The target is a Knr4/Smi1-like domain-containing protein from Bacillales.

Target sequence: MNVNWIMSKPLRDEKEVSRFENMLGIVLPEDYKVCVDYNNAGRPRPNVFDTAHRKELVAKALLSFDQSHVENIWTTYENLKNQLPKLIVPFMSDQFGNYICFDYRTSNEITVVLWDHELSHQNITEGIIYIANSFSEFVEGLYELN

Starting antibody Fv, numbered sequentially along each chain: VH: QVQLQESGPGLVKPSETLSLTCTVSGFSSDFPLIHWVRQAPGKGLEWLGVILIGGKAIYNTPFTSRLTISVDTSKNQFSLKLSSVTAADTAVYYCARKEYSALDHWGQGTLVTVSS VL: EIVLTQSPDFQSVTPKEKVTITCRASQSVSIFLHWYQQKPDQSPKLLIKHASTLASGIPSRFSGSGSGTDFTLTINSLEAEDAATYYCQQSDDYPLTFGQGTKLEIK

Predicted starting complex, target first:
């Protein structure tokens, strides 16, 4: 990967990733889990991404698997579960109060989507906007503004 | 409103394959999972396995070579196949929904007898 | 594999008495320990989730406590309808495992 992950916070308990998987009954993408092993709570550089209709969106941080951290996946999922569409799992925050998520709704692959809280409140697309076909594709597509 | 119902033959001959279906209705959770559990007559509960979201199956260790758990996503039907059965596989077979951590809804169970 | 050992295996009890059932895990399962009740010829029914949280519709005479390796199910004032077999079950790691069960009978 061409991305430098900064401000990572070491994961103190190796079982937290598998406990989250077990709670939801999912298998997280292996490329994402490898990234978390080295870069838990990391912030990507470069960090800009696009969707089909929205440009220059900014990724912020991987949600930490450590519950003691401010932006952690446990608290984030618990707070959002009644707002998120079924089978959508947040894994990264953006800089606009939205979340980058894995989409388990398609049977063939786990895709990367944006959950936009404003679109969700407006009942537009359930707030889901496609980004990439995989975690690696999402990360490889990150770029720097000129 | 979640309802689970196991179905399949009540009698299976030794060395053949036991095949069961769990019919599920009324799913309300974000991540519905169906687990399989059995109970031999007069014995305790034994977890068999689960098929995870995304299609990976996890089996209890004694069954890894004989057990297949699958889902038909078009029909919301969950299937269990246990090959090469013996009298030791005689049990009541349950499907159960896991919501987050606990098995909160169980089917009524179906008795499968392995006998000549 | 995480082994759960319940105690006692069997207990004959008088109505209105306090009953305590223990479950010991071979390694820590944090709070991911659940209790089920199974009456004769019925499916198991969830009583307690996450060590101490009552499931919906379960009477308050049931309570659970513990974390890590040592867990307790308590019935504070036993009623005749509580005659059943009780199982603990862990969900911290695959394979999921059950305790061997504790059978309660009413005198």
């Amino acid at each position: 990967m061409n991305v430098n992950w900064i401000m990572s916070k070491p994961l103190r308990d190796e079982k937290e990733v598998s406990r989250f998987e077990n709670m939801l009954g999912i298998v997280l993408p292996e490329d994402y889990k490898v990234c978390v092993d080295y870069n838990n709570a990391g912030r990507p550089r470069p960090n800009v991404f696009d969707t089909a209709h929205r440009k220059e969106l900014v990724a912020k941080a991987l949600l930490s698997f450590d519950q003691s951290h401010v932006e952690n996946i446990w608290t984030t999922y618990e707070n959002l579960k009644n707002q998120l569409p079924k089978l959508i799992v947040p894994f990264m925050s953006d800089q606009f109060g939205n979340y980058i998520c894995f989409d388990y709704r398609t049977s063939n692959e786990i895709t990367v989507v944006l959950w936009d809280h404003e679109l969700s409140h407006q009942n537009i697309t359930e707030g889901i906007i496609y980004i990439a076909n995989s975690f690696s594709e999402f990360v490889e597509g990150l770029y720097e503004l000129n | 409103q979640v309802q689970l119902q196991e179905s399949g033959p009540g009698l299976v001959k030794p060395s053949e394959t036991l095949s069961l279906t769990c019919t599920v209705s009324g799913f309300s959770s974000d991540f519905p999972l169906i687990h399989w559990v059995r109970q031999a007559p007069g014995k305790g509960l034994e977890w068999l396995g689960v098929i995870l979201i995304g299609g990976k199956a996890i089996y209890n260790t004694p069954f890894t070579s004989r057990l297949t758990i699958s889902v038909d996503t078009s029909k919301n039907q969950f299937s269990l196949k246990l090959s090469s059965v013996t009298a030791a596989d005689t049990a009541v077979y349950y499907c159960a929904r896991k919501e987050y951590s606990a098995l909160d809804h169980w089917g009524q169970g179906t008795l499968v007898t392995v006998s000549s | 594999e995480i082994v759960l050992t319940q105690s006692p295996d069997f207990q004959s009890v008088t109505p209105k008495e306090k009953v305590t059932i223990t479950c010991r895990a071979s390694q820590s399962v944090s709070i991911f320990l659940h209790w089920y009740q199974q009456k004769p010829d019925q499916s198991p029914k969830l009583l307690i989730k996450h060590a101490s949280t009552l499931a919906s519709g379960i009477p308050s005479r049931f309570s659970g406590s513990g974390s890590g390796t040592d867990f307790t199910l308590t019935i504070n004032s036993l009623e005749a309808e509580d005659a059943a077999t009780y199982y603990c079950q862990q969900s911290d790691d695959y394979p999921l495992t059950f305790g061997q069960g504790t059978k309660l009978e009413i005198k």

Every structure and binding outcome described here is a computational prediction, not a measurement.

## Trial 1: heavy-chain p.Ile53Tyr

Heavy-chain Ile53, in CDR-H2, shares a backbone hydrogen bond with target Gly25 and rests against target Ile26, Leu87 and Tyr104. Given p.Ile53Tyr, predicted binding drops.

Tyrosine keeps those contacts and adds a backbone bond to target Val27. Heavy-chain Leu52 also gains contacts, while heavy-chain Asp30 leaves target Lys86. The contacts alone do not explain the drop, though the ring may be too bulky for this hydrophobic patch.

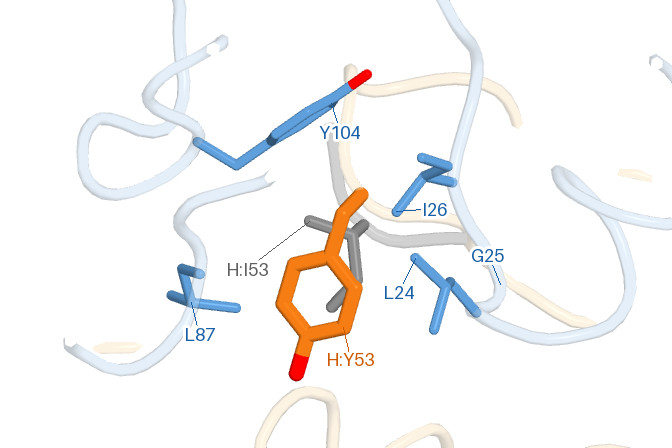
Heavy-chain p.Ile53Tyr, with the old side chain gray, the new one orange, and target residues including Gly25, Ile26, Leu87 and Tyr104 blue. The close-ups each come from a single predicted structure, whose polar contacts are dashed; the text goes by what most predictions agree on, which may be fewer bonds.

## Trial 2: swaps in both chains

This trial combines heavy-chain p.Phe31Asn/p.Ile53Pro with light-chain p.Asp92Leu/p.Tyr94Leu. Heavy-chain Phe31 and Ile53 cover the hydrophobic surface around target Ile26 and Leu87. Light-chain Asp92 forms salt bridges with target Lys15 and Arg19, and light-chain Tyr94 touches target Asn22. Together, the swaps sharply decrease predicted affinity.

The variant cannot be placed on the target with confidence. Losing hydrophobic and polar contacts at once is a plausible cause, but no single swap can be blamed.

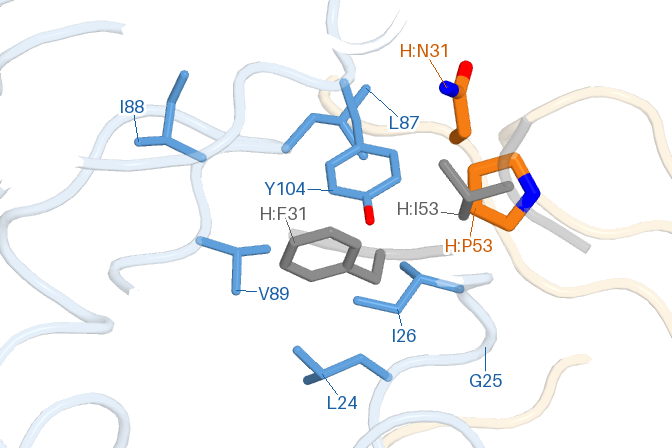
Heavy-chain p.Phe31Asn/p.Ile53Pro laid onto the earlier pose, near target Leu24, Ile26, Leu87, Val89 and Tyr104.

## Trial 3: light-chain p.Asp92Ser

Besides its two salt bridges, light-chain Asp92 in CDR-L3 hydrogen-bonds through its backbone to target Asn22. Here is what p.Asp92Ser does: it greatly raises predicted affinity, and the variant becomes the reference.

Serine keeps the backbone bond and both touches and hydrogen-bonds to target Arg19. CDR-L1 also engages further: light-chain Gln27 bonds to target Lys15, while light-chain Ser28 and Ser30 meet target Arg19. A small, neutral residue probably lets these basic side chains settle against the neighboring loop, which seems to be worth more than the salt bridges.

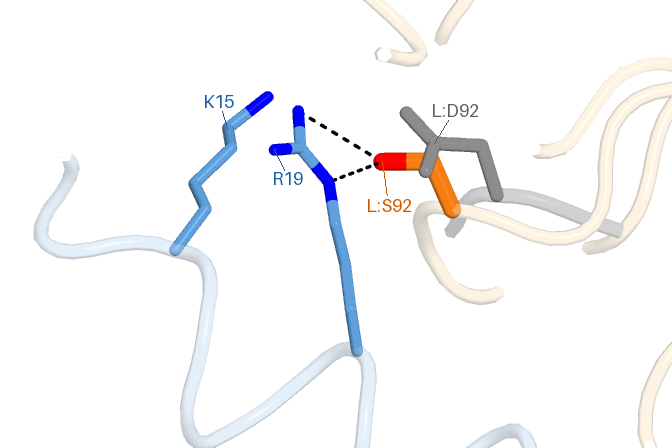
Light-chain p.Asp92Ser with target Lys15 and Arg19.

## Trial 4: heavy-chain p.Tyr100Leu

Heavy-chain Tyr100, in CDR-H3, lies across the target's helical residues Met23, Leu24, Tyr77 and Lys81. Introduced here, p.Tyr100Leu leaves predicted affinity about the same, and the reference stands.

Leucine reaches only target Met23, and heavy-chain Ile53 loses touch with target Tyr104. The ring's wider footprint apparently contributes little.

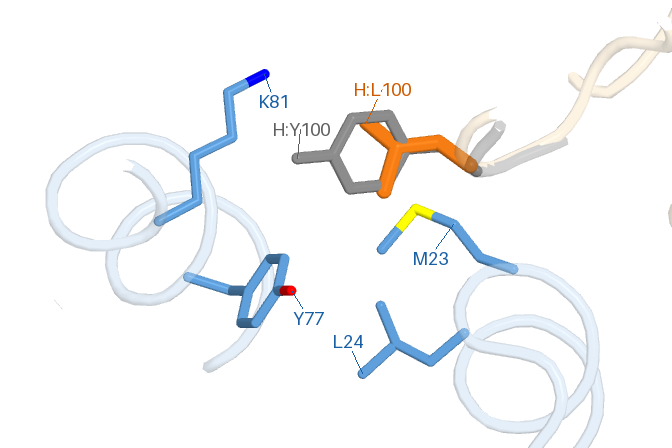
Heavy-chain p.Tyr100Leu with target Met23, Leu24, Tyr77 and Lys81.

## Trial 5: light-chain p.Leu96Phe

Light-chain Leu96, in CDR-L3, has no consistent contact with the target. Relative to the reference, p.Leu96Phe is predicted to benefit binding, and it is carried forward.

Phenylalanine reaches target Asn22, probably filling space that leucine leaves open. Heavy-chain Lys98 also gains a hydrogen bond to the backbone of target Met23, although heavy-chain Tyr100 loses its contact with that residue.

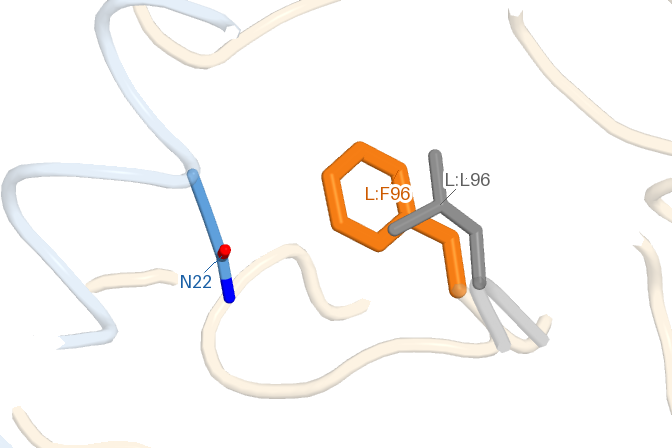
Light-chain p.Leu96Phe with target Asn22.

## Trial 6: light-chain p.Asp93Glu

Light-chain Asp93, in CDR-L3, forms a salt bridge with target Lys15. Given p.Asp93Glu, modelled binding stays roughly level, so the reference keeps aspartate.

The longer glutamate only grazes target Lys15 and Asn22. The salt bridge appears dispensable, as often happens when water competes for both charges.

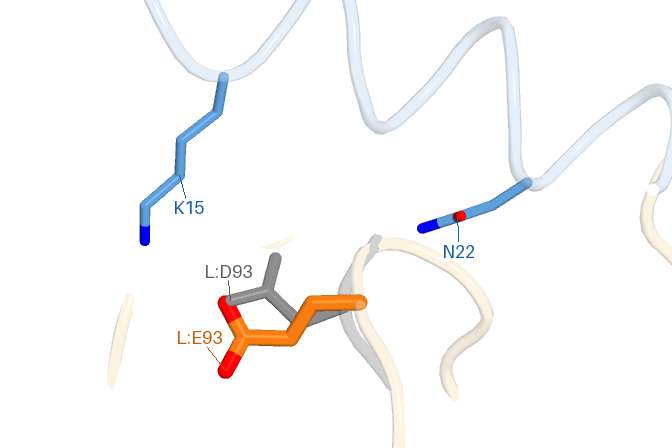
Light-chain p.Asp93Glu with target Lys15 and Asn22.

## Trial 7: heavy-chain p.Tyr100Ile

In the current reference, heavy-chain Tyr100 touches target Leu24, Tyr77 and Lys81. The p.Tyr100Ile swap does not appreciably alter predicted affinity and is not kept.

Like leucine, isoleucine contacts only target Met23. With two aliphatic residues matching tyrosine, neither the ring nor its hydroxyl seems necessary.

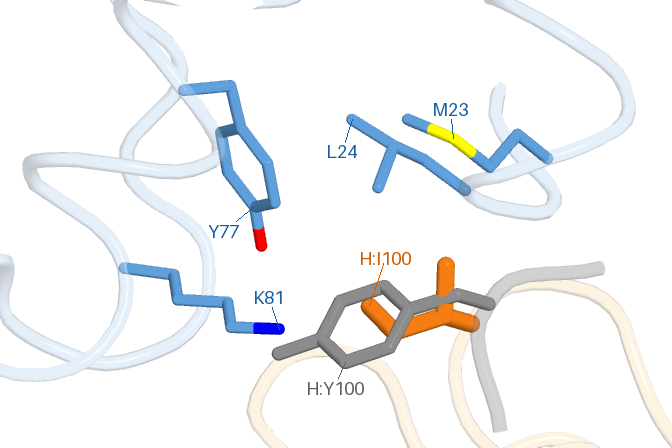
Heavy-chain p.Tyr100Ile with target Met23, Leu24, Tyr77 and Lys81.

## Trial 8: light-chain p.Tyr94Leu

Light-chain Tyr94, in CDR-L3, leans on target Asn22. As for p.Tyr94Leu on its own, it keeps computed affinity essentially unchanged, and tyrosine stays.

Leucine touches the same residue, so a moderately large nonpolar surface may be enough. This swap alone is therefore unlikely to explain trial 2.

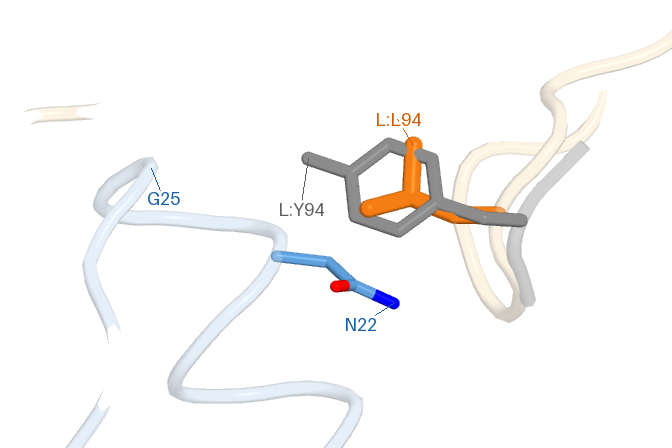
Light-chain p.Tyr94Leu with target Asn22 and Gly25.

## Trial 9: light-chain p.Ser92Asp

Light-chain Ser92 hydrogen-bonds to target Arg19 and, through its backbone, to target Asn22. Introduced into the reference, the reversion p.Ser92Asp gives a severely compromised predicted affinity, so serine stays.

The salt bridges to target Lys15 and Arg19 return, but light-chain Gln27 and Ser28 lose their hydrogen bonds to those residues. Heavy-chain Ile53 also loses its packing against target Gly25. This largely mirrors trial 3 and suggests that aspartate competes with CDR-L1 for the two basic side chains.

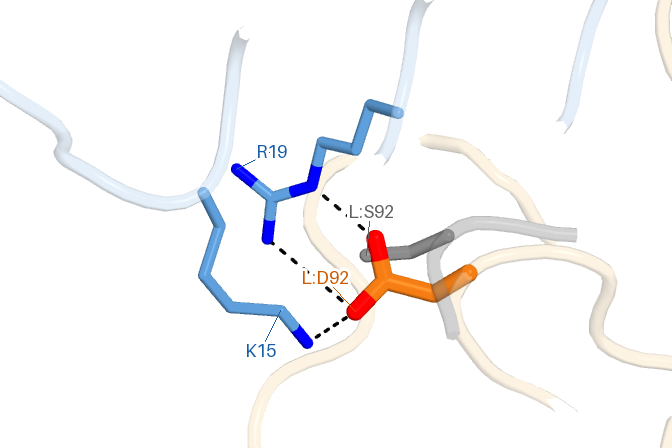
Light-chain p.Ser92Asp with target Lys15 and Arg19.

## Trial 10: light-chain p.Ser92Tyr

Light-chain Ser92 sits directly against target Arg19, and p.Ser92Tyr moves its hydroxyl to the end of a large ring. Relative to the reference, the swap is predicted to be highly detrimental, and it is dropped.

No reliable binding geometry emerges, so new contacts cannot be assigned. Crowding around target Arg19 is a reasonable guess, which would mean that serine's size matters as well as its neutrality.

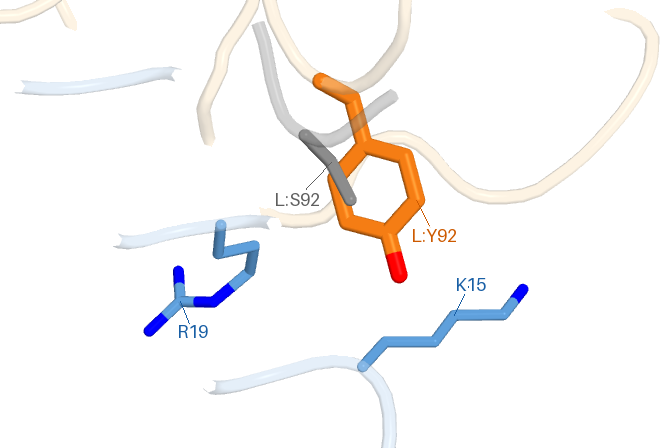
Light-chain p.Ser92Tyr with target Lys15 and Arg19.

## Trial 11: light-chain p.Gln27Tyr

Light-chain Gln27, in CDR-L1, hydrogen-bonds to target Lys15. Given p.Gln27Tyr, predicted binding stays about level, and the reference is unchanged.

Tyrosine makes no lasting contact, so that bond seems expendable. The benefit of light-chain Ser92 therefore more likely involves target Arg19 than target Lys15.

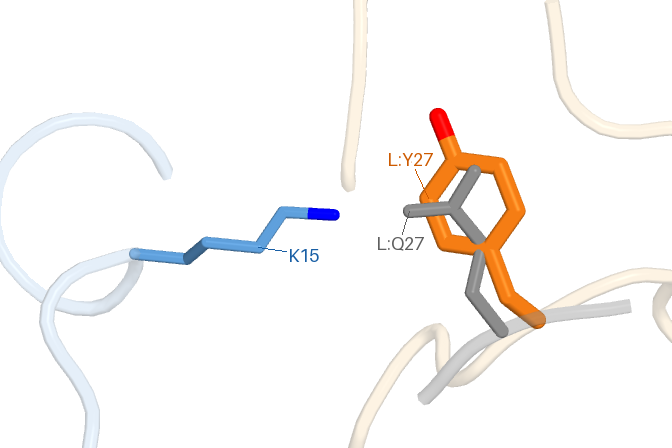
Light-chain p.Gln27Tyr with target Lys15.

## Trial 12: heavy-chain p.Ile53Pro

Heavy-chain Ile53 bonds backbone to backbone with target Gly25 and nestles among target Gly25, Ile26, Leu87 and Tyr104. The p.Ile53Pro swap decreases predicted affinity and is not kept.

Proline touches only target Leu87, which heavy-chain Phe31 no longer reaches. Proline has no amide hydrogen to donate and constrains the loop, which could account for losing both the backbone bond and most of the packing.

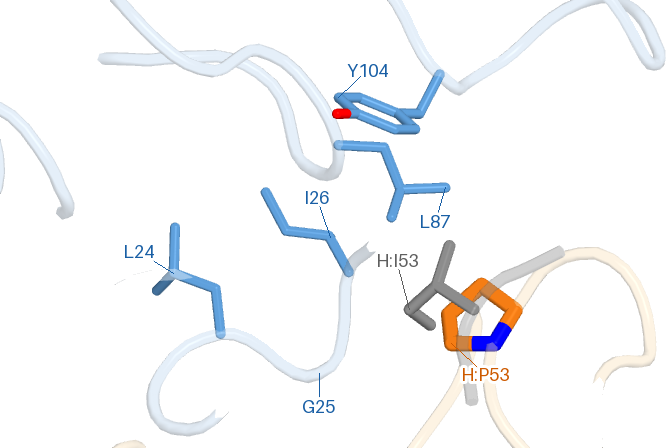
Heavy-chain p.Ile53Pro with target Leu24, Gly25, Ile26, Leu87 and Tyr104.

## Trial 13: swaps in three loops

Heavy-chain p.Ile53Val/p.Gly54Leu/p.Lys98Gln comes together with light-chain p.Asp93Glu. Heavy-chain Ile53 occupies the patch by target Gly25, heavy-chain Gly54 has no regular partner, and heavy-chain Lys98 bonds to the backbone of target Asn22 and Met23. Light-chain Asp93 pairs with target Lys15. Here is what the combination does: it raises predicted affinity, and all four swaps enter the reference.

Valine and glutamine preserve their predecessors' contacts, glutamate only brushes the target, and heavy-chain Phe31 loses target Leu87. Heavy-chain Leu54 now reaches target Tyr104, Ser107 and Ile110. That added packing is an attractive explanation, but neutral glutamine may also be easier to bury than lysine. Only the light-chain swap has been tried alone, with little effect, so the credit cannot be assigned.

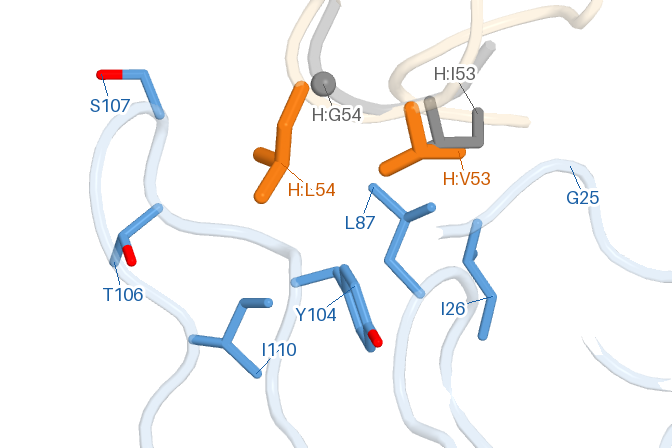
Heavy-chain p.Ile53Val/p.Gly54Leu with target Gly25, Ile26, Leu87, Tyr104, Ser107 and Ile110.

## Trial 14: heavy-chain p.Ser101Met

Heavy-chain Ser101, in CDR-H3, makes only glancing contact with target Met23. Introducing p.Ser101Met gives a much weaker predicted affinity, so serine stays.

Methionine does settle against target Met23. Light-chain Ser91 gains a backbone bond to target Asn22 and light-chain Glu93 a salt bridge to target Lys15, but light-chain Ser30 leaves target Arg19. The extra bulk may shift the fit across the interface, although these contacts do not readily explain so large a loss.

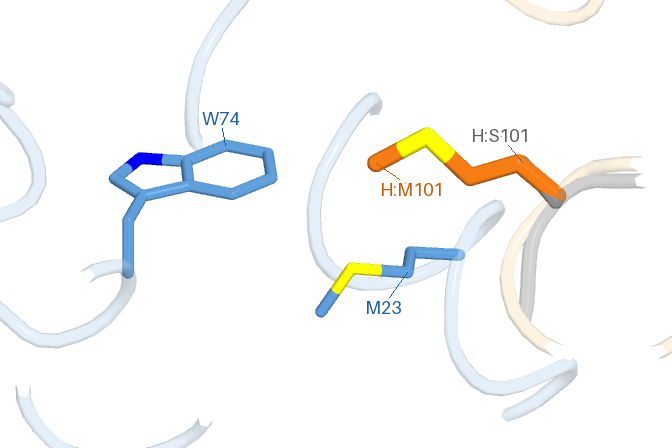
Heavy-chain p.Ser101Met with target Met23 and Trp74.

## Trial 15: heavy-chain p.Leu52Asn

Heavy-chain Leu52, in CDR-H2, covers target Gly25. Relative to the reference, p.Leu52Asn is predicted to be strongly detrimental, and leucine is retained.

Asparagine hydrogen-bonds to the backbone of target Gly25, while heavy-chain Val53 loses its own bond there and its packing against target Ile26 and Leu87. Heavy-chain Phe31 picks up target Leu24, Ile26 and Leu87, evidently without compensating. The polar side chain probably competes for the glycine and unseats the loop.

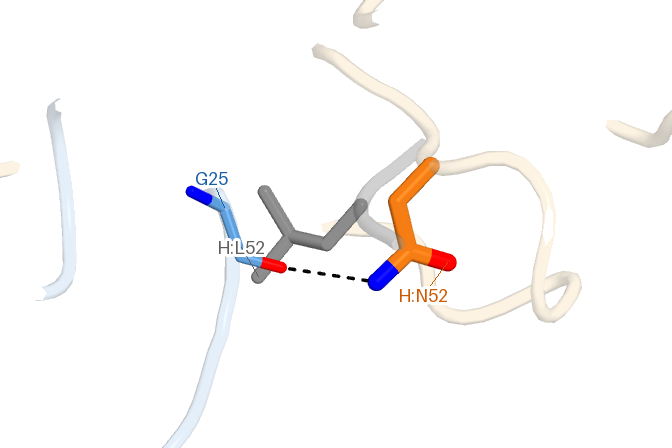
Heavy-chain p.Leu52Asn by target Gly25, with the old binder laid onto the new pose.

## What the predictions favor

The best design is the reference from trial 13, predicted to bind far better than the start. It carries heavy-chain p.Ile53Val/p.Gly54Leu/p.Lys98Gln and light-chain p.Asp92Ser/p.Asp93Glu/p.Leu96Phe.

Final sequences: VH: QVQLQESGPGLVKPSETLSLTCTVSGFSSDFPLIHWVRQAPGKGLEWLGVILVLGKAIYNTPFTSRLTISVDTSKNQFSLKLSSVTAADTAVYYCARQEYSALDHWGQGTLVTVSS VL: EIVLTQSPDFQSVTPKEKVTITCRASQSVSIFLHWYQQKPDQSPKLLIKHASTLASGIPSRFSGSGSGTDFTLTINSLEAEDAATYYCQQSSEYPFTFGQGTKLEIK

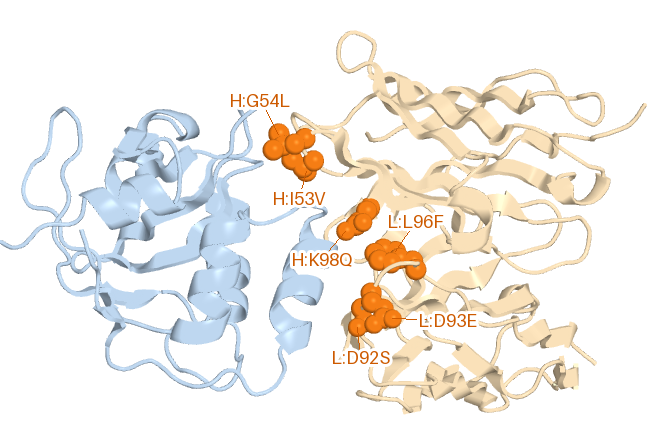
The final complex, with the target pale blue, the binder pale orange and side chains that differ from the start as orange spheres.

The predictions favor a binder that holds two neighboring sites. At the helix bearing target Arg19 and Asn22, they favor a small, neutral serine at light-chain 92, apparently leaving the arginine free to meet CDR-L1, and phenylalanine at light-chain 96. At the loop around target Gly25, they favor leucine at heavy-chain 52 and a beta-branched hydrophobic residue at heavy-chain 53 that preserves the backbone hydrogen bond. Heavy-chain Leu54, reaching toward target Ile110, and heavy-chain Gln98, bonding to the helix backbone, are supported only as part of a combination.

Heavy-chain 100 and light-chain 27, 93 and 94 tolerate the single swaps tried. The predictions disfavor aspartate or tyrosine at light-chain 92, asparagine at heavy-chain 52, proline or tyrosine at heavy-chain 53, and methionine in place of the small serine at heavy-chain 101. An added salt bridge or hydrogen bond is not expected to help if it disturbs the fit at target Arg19 or Gly25.